The starting design is a 74-residue helical minibinder that sits against strands, loops and a helix of the GMP phosphodiesterase delta subunit domain-containing protein from Naegleria.

Target: MSSQDVLKIEKMKMASKSKILWESDWSNHTFSEINKGEIAIKIPKEILQCKQVQREIVFSCVQPLKNLSLVQLVKLNGQDIERWDFDFGFVIPNSVNSWESVIEAAKEGTIGPEILSGNVTIDTAFYDGDKLVASNRVRVYYV

Starting binder: NRMEEYMREVFGKEKGEVLISLAYKLLSGEIKTDEEIEEEIKEYLKEKGEPYSKRGFRIRLALVKMLREELRRQ

Structure prediction before any mutation:
């Protein structure tokens, strides 16, 4: 295991207008499994028509974090097309936390699932200040 | 080519053809850099009176490169 398994993503959920669109329970995965390669996820293609998506990340952390944040890079065939930044703040050691964020759809024309599915990756990096504490890559399939 | 048809459908025939032309130019070596592609897209959008955005450019760039790769495999 990485000696720096400081922060672990336990669960993730995405919803719009109170309807759950996708959720996953990663509590039985290790950091190595998440960080070694990309994780494939299957999301209902209807998410592409949502103007806002509420995202919950449930994470655990064994040590205090002074200023937790995350950066997400949305890529289409490896090309960055969007960047999202979210701030959480202080994290109590040996805690389990719920992090809720709102993701807003861009206003420009929407590429359809025929092109997006299997070609979109989302790179997520968690930081405590400037220090990387966790990362992963997710490949999205729209079903 | 299915990718070419898709680009025409998504962006409209005229705008789709601009992106398709860029993919062929990239394949042939007539243009080589992301900056060259950006300049052609900016110029086209300006001529049509349409706004430029970095996100819109990055999406178009991704599609141009995807088409170039598909053409290379043929």
């Amino acid at each position: 295991m990485s000696s720096q398994d400081v922060l672990k993503i336990e669960k993730m959920k995405m919803a719009s207008k109170s309807k759950i669109l996708w959720e996953s329970d990663w509590s039985n995965h290790t950091f190595s499994e998440i960080n070694k390669g990309e994780i494939a996820i299957k999301i209902p293609k209807e998410i592409l028509q949502c103007k806002q998506v509420q995202r919950e990340i449930v994470f655990s952390c064994v040590q205090p974090l002074k200023n937790l944040s995350l950066v997400q890079l949305v890529k289409l065939n490896g090309q960055d097309i969007e960047r999202w930044d979210f701030d959480f703040g202080f994290v109590i050691p040996n805690s389990v936390n719920s992090w809720e964020s709102v993701i807003e759809a861009a206003k420009e024309g929407t590429i359809g699932p025929e092109i997006l599915s299997g070609n979109v990756t989302i790179d997520t990096a968690f930081y405590d200040g400037d220090k990387l504490v966790a990362s992963n890559r997710v490949r999205v399939y729209y079903v | 080519n299915r990718m070419e048809e898709y680009m025409r459908e998504v962006f409209g025939k005229e705008k789709g053809e601009v992106l398709i032309s860029l993919a062929y130019k990239l394949l042939s070596g007539e243009i080589k850099t992301d900056e060259e592609i950006e300049e052609e897209i900016k110029e086209y959008l300006k001529e049509k009176g349409e706004p430029y955005s970095k996100r819109g450019f990055r999406i178009r760039l991704a599609l141009v490169k995807m088409l170039r790769e598909e053409l290379r495999r043929q």

Every structure and outcome here is computed; none is measured.

The binder's fourth helix supplies most of the interface. Arg55 forms salt bridges with target Glu82 and Glu108, while Arg58, Ile59, Leu61, Ala62 and Met66 lie along the target stretch from Leu76 to Ile81. From the first helix, Tyr6 reaches target Gly112 and Ile115. Throughout, residues numbered above 74 are the target's, and all others named are the binder's.

## Round 1

What does R55K+A62I+M66S do to the starting design?

Result: It ranks lower, with no reliable binding pose. Shortening Met66 may sacrifice packing against target Leu76 and Ile115, and isoleucine may crowd position 62, but neither effect is isolated.

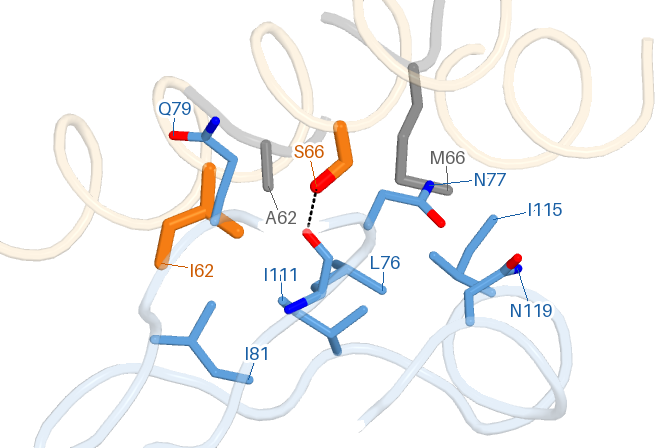
M66S and A62I near target Leu76, Gln79 and Ile115, with old side chains gray, new ones orange and target residues blue. The close-ups each come from a single predicted structure, whose polar contacts are dashed; the text follows the consensus of the predictions, so the two can differ.

## Round 2

How does V10Y+S53R+K65T+E69Q compare with the start?

Result: It is predicted to bind better and becomes the current lead. Where valine only grazed target Ile111, the longer Tyr10 hydrogen-bonds to the Gly109 backbone. Thr65 and Gln69 both gain hydrogen bonds to target Asn77, whose amide can donate and accept. Together, these gains seem to outweigh Ser53's lost bond to Glu108.

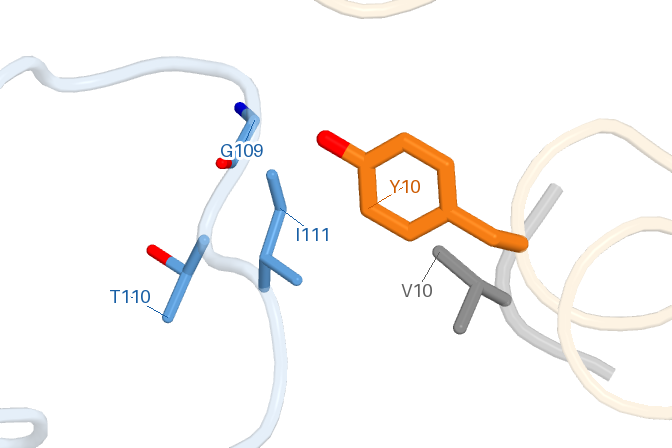
V10Y beside target Gly109, Thr110 and Ile111.

## Round 3

What follows from Y10N+A62P+L63I+Q69K?

Result: Predicted binding is far worse, and placement is uncertain. Proline lacks the backbone hydrogen a helix needs and may distort the fourth helix. Tyr10 and Gln69, partners of target Gly109 and Asn77, are also replaced.

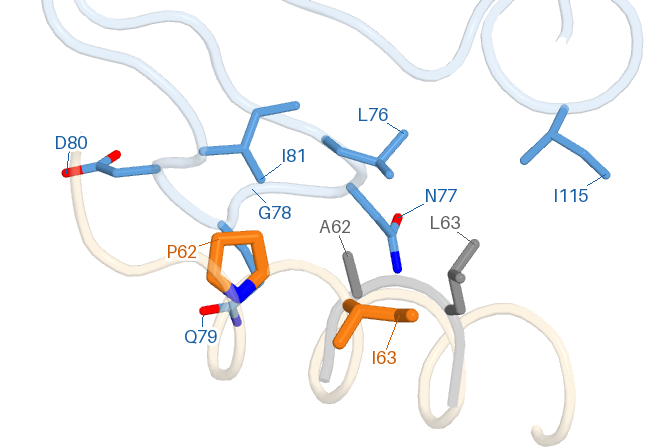
A62P and L63I overlaid on the earlier pose, near target Leu76, Gln79 and Ile115.

## Round 4

Where does R55F+R58L+I59Q+L63S land?

Result: It ranks far lower, without a dependable pose. Phenylalanine cannot reproduce Arg55's salt bridge to target Glu82, and polar side chains at 59 and 63 probably suit the oily Ile81 and Leu76 poorly.

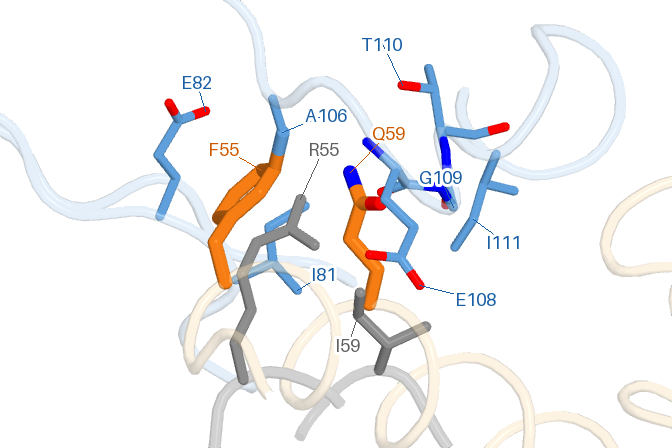
R55F and I59Q near target Ile81, Glu82 and Glu108.

## Round 5

How does D34K+I59V+M66F fare?

Result: It is predicted to bind far worse, with no convincing placement. Valine may fall short of target Ile81, and a rigid ring may not fit where flexible Met66 lies among Leu76, Asn77 and Asn119.

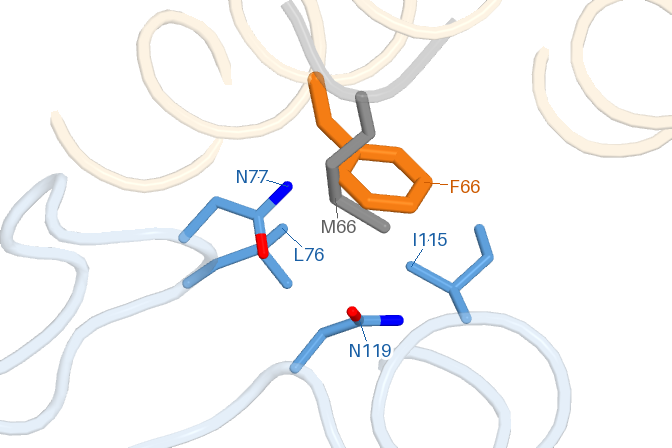
M66F among target Leu76, Asn77, Ile115 and Asn119.

## Round 6

What happens with Y6F+D34N+R55N?

Result: The variant ranks lower. Lacking a hydroxyl, Phe6 loses the bond to the target's Gly112 backbone, though it still meets Ile111. Short, neutral Asn55 gives up both the Glu82 salt bridge and a bond to the Ile81 backbone. Position 34 remains marginal.

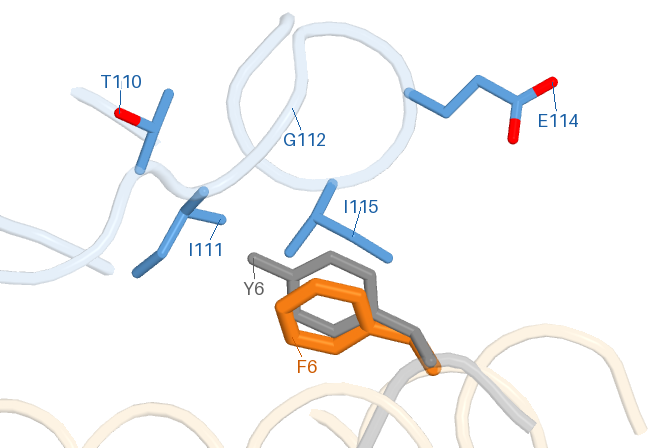
Y6F beside target Ile111, Gly112 and Ile115.

## Round 7

What is the effect of Y52F+R60M?

Result: The pair ranks higher and joins the current lead. Neither loop position 52 nor helix position 60 steadily touches the target, before or after. Arg55 regains contact with target Ala106, but the contacts offer little explanation.

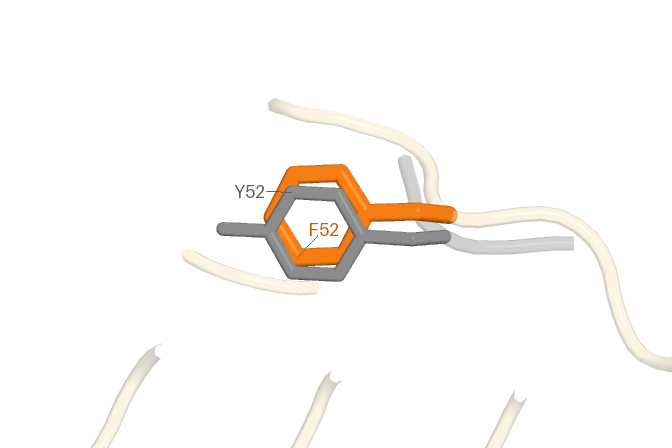
Y52F, with no target residue close enough to draw.

## Round 8

How does the design respond to R2N+L61R+A62P+T65N?

Result: It ranks far lower. Arg61 only skims target Gln79, where leucine rested, and Asn65 loses the Asn77 bond. Pro62 keeps alanine's contacts, yet Arg55, Arg58 and Ile59 each lose a partner, suggesting a disturbed helix. A new bond from Asp34 to Gln79 does not compensate.

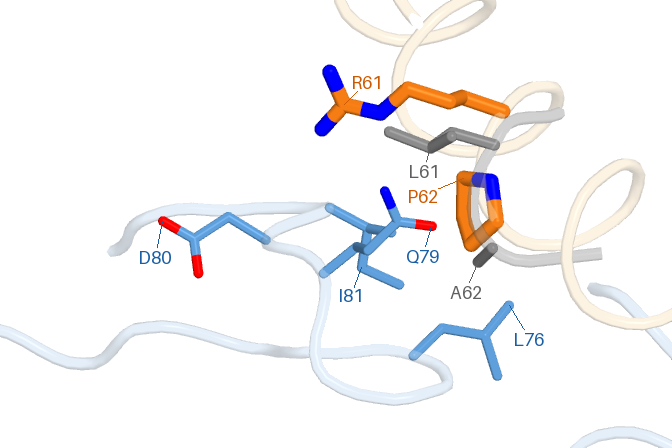
A62P and L61R near target Leu76, Gln79 and Asp80.

## Round 9

Which way does Y6H+I59L+T65I move the prediction?

Result: The design is predicted to bind worse. His6 misses the target's Gly112 backbone, and Ile65 has no hydroxyl for Asn77. Leu59 sits more loosely against Ile81, and Arg55 loses Glu108, although Leu63 gains some packing.

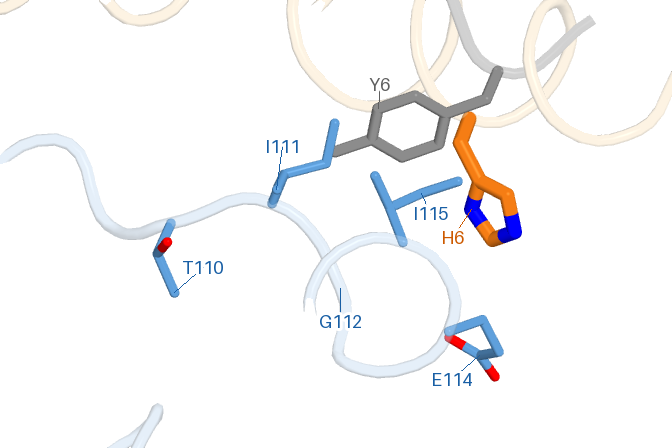
Y6H beside target Gly112, Glu114 and Ile115.

## Round 10

What comes of M3P+Y6F+Y10F+R55Q?

Result: This combination ranks lower. Both rings still lie against target Ile111 but lose their backbone bonds, which suggests the tyrosine hydroxyls matter. However, Gln55 also trades two salt bridges for contacts with Ile81, and proline enters the first helix, so the cause is unresolved.

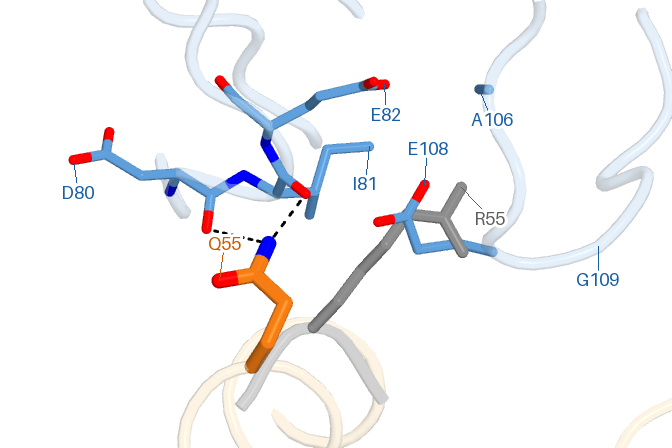
R55Q near target Ile81, Glu82 and Glu108.

## Round 11

Where does D34S+R53S+I59L+L61Y rank?

Result: Lower than the current lead. Leu59 retains target Ile81 and Ile111, Tyr61 retains Gln79, and positions 34 and 53 shed only glancing contacts. The contacts leave this decline unexplained.

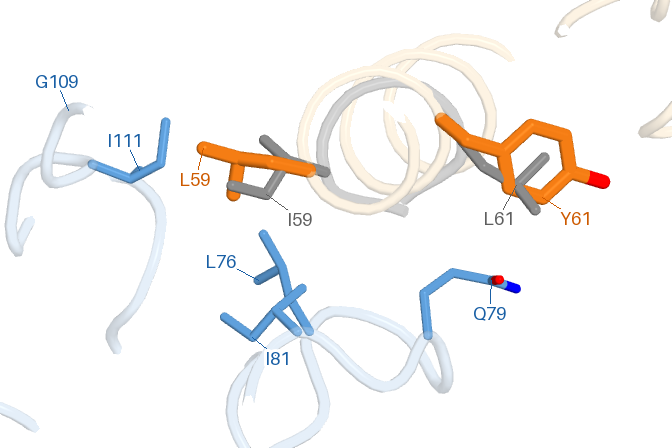
I59L and L61Y near target Gln79, Ile81 and Ile111.

## Round 12

What should we expect from M3L+G56R+L63F?

Result: Predicted binding is far better, and all three swaps enter the current lead. Arg56 forms a salt bridge with target Glu108, where glycine had no lasting contact. Phe63 rests against Ile111 and Ile115, a hydrophobic patch that leucine hardly reached, and Met66 also picks up Ile115. Position 3 stays peripheral, so the other two swaps are the likelier contributors.

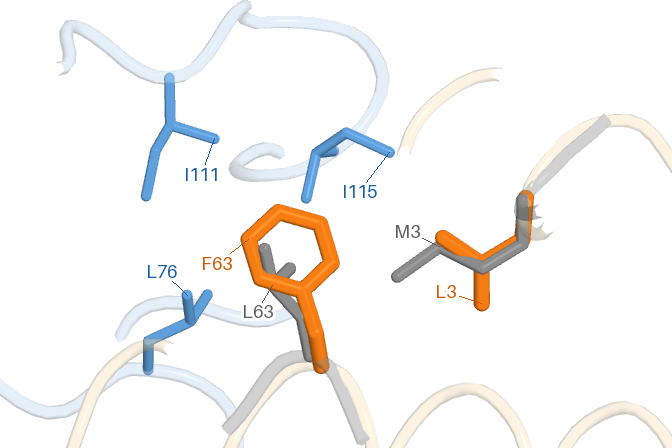
L63F and M3L near target Leu76, Ile111 and Ile115.

## Round 13

How does R56K+A62L compare?

Result: It ranks far lower and has no trustworthy pose. Lysine keeps the positive charge facing target Glu108, so suspicion falls on leucine crowding alanine's place against Leu76 and Gln79. Arginine's reach and shape could matter too.

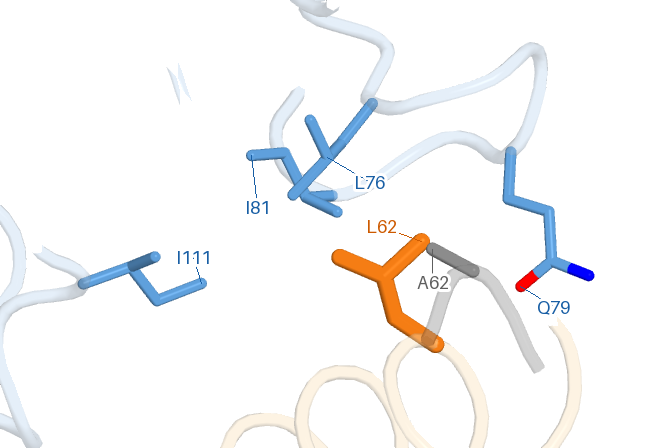
A62L near target Leu76, Gln79 and Ile81.

## Round 14

What does R56V+L61S+M66N bring?

Result: The variant is predicted to bind far worse, and its position is unresolved. Valine cannot pair with target Glu108, while the smaller polar residues probably surrender Leu61's packing against Gln79 and Met66's against Leu76 and Ile115.

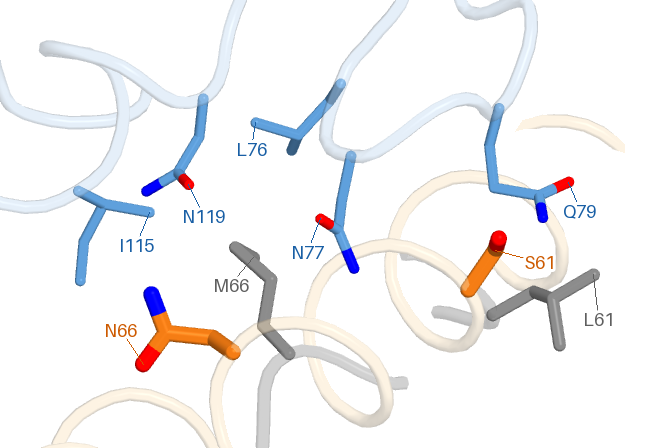
M66N and L61S overlaid on the earlier pose, near target Leu76, Gln79 and Ile115.

## Round 15

And what about Y10N+R55E+M66R?

Result: It ranks far lower, with no secure pose to inspect. Glu55 would face the like charge of target Glu82, Arg66 would bring charge to a largely hydrophobic spot, and Asn10 is probably too short to reach Gly109.

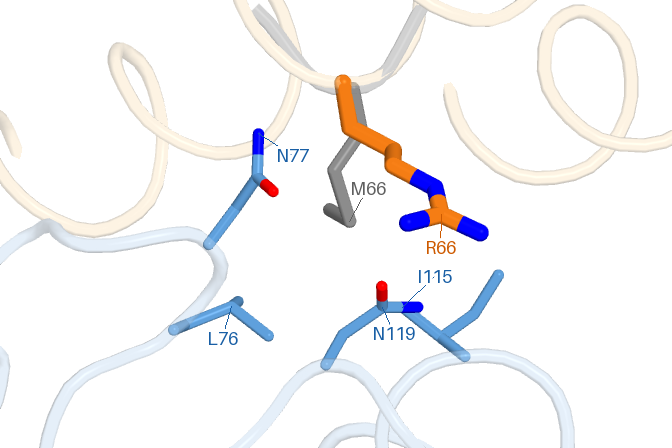
M66R overlaid on the earlier pose, among target Leu76, Asn77, Ile115 and Asn119.

## Round 16

How does R58N+T65S turn out?

Result: It ranks about the same, and the current lead stays. Ser65 keeps a hydroxyl bonded to target Asn77. Asn58 exchanges arginine's packing against Asp80 for a bond to that residue's backbone, apparently a fair trade.

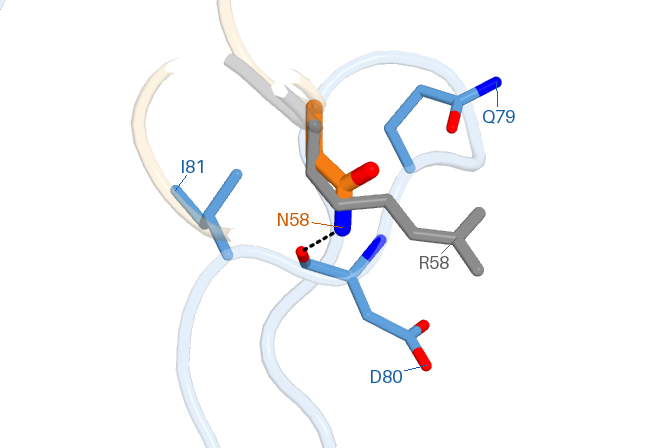
R58N beside target Gln79, Asp80 and Ile81.

## Round 17

What is predicted for R55Y+R58Y+A62K+T65N?

Result: Far worse predicted binding, with no settled placement. Tyr55 lacks the charge for target Glu82, lysine probably overfills position 62, and Asn65 may again miss Asn77.

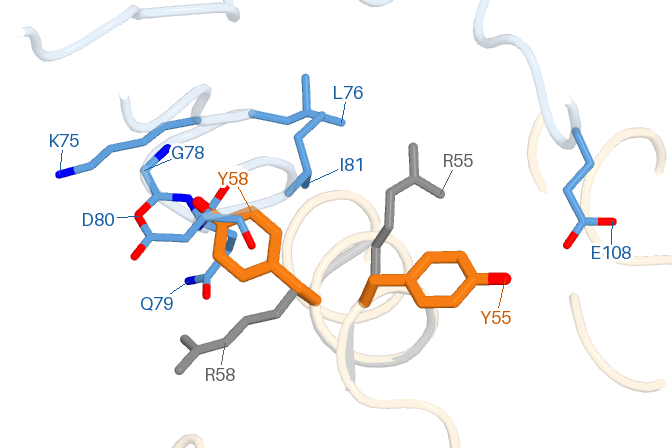
R55Y and R58Y overlaid on the earlier pose, near target Asp80, Ile81 and Glu108.

## Round 18

Where does Y6F+Y10L+R56I+R58Q leave the design?

Result: It ranks far lower and cannot be placed reliably. The swaps remove the hydroxyls that bond to target Gly109 and Gly112, along with the charge paired with Glu108, plausibly releasing that whole loop.

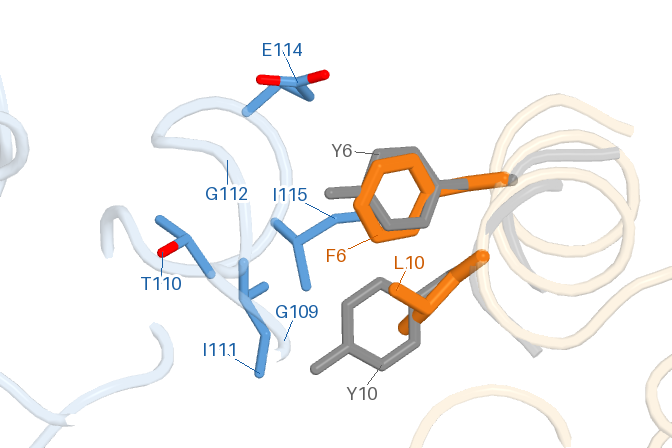
Y6F and Y10L overlaid on the earlier pose, near target Gly109, Ile111 and Gly112.

## What this target wants

The best design is that of round 12, which carries M3L+V10Y+Y52F+S53R+G56R+R60M+L63F+K65T+E69Q. It is predicted to bind far better than the start, with a confidently modelled interface.

Final binder: NRLEEYMREYFGKEKGEVLISLAYKLLSGEIKTDEEIEEEIKEYLKEKGEPFRKRRFRIMLAFVTMLRQELRRQ

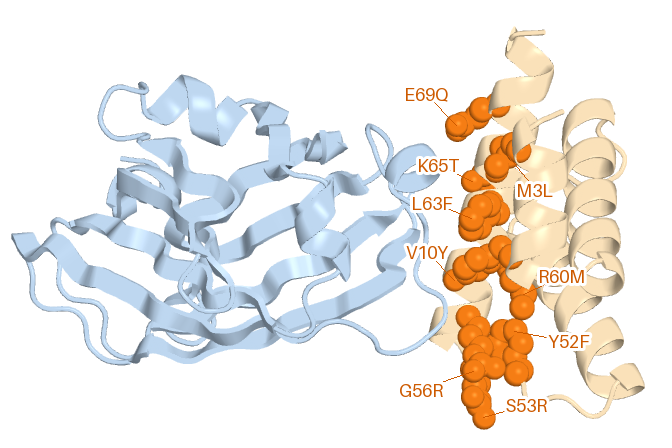
The final complex, with the target pale blue, the binder pale orange and side chains that differ from the start as orange spheres.

The predictions favor arginines at binder positions 55 and 56, facing target Glu82 and Glu108, and tyrosines at 6 and 10, bonding to the backbone of Gly112 and Gly109. They favor a hydrophobic face of Ile59, a small Ala62, an aromatic Phe63 and a flexible Met66 over target Leu76, Ile81, Ile111 and Ile115, with Leu61 against Gln79. Target Asn77 suits a small hydroxyl side chain at 65 and glutamine at 69, while position 58 appears to accept arginine or asparagine.

Designs rank lower when they put proline or bulk at 62, replace Arg55, Ile59 or Met66, or remove the tyrosine hydroxyls. Since every round combines swaps, each of these preferences is an inference.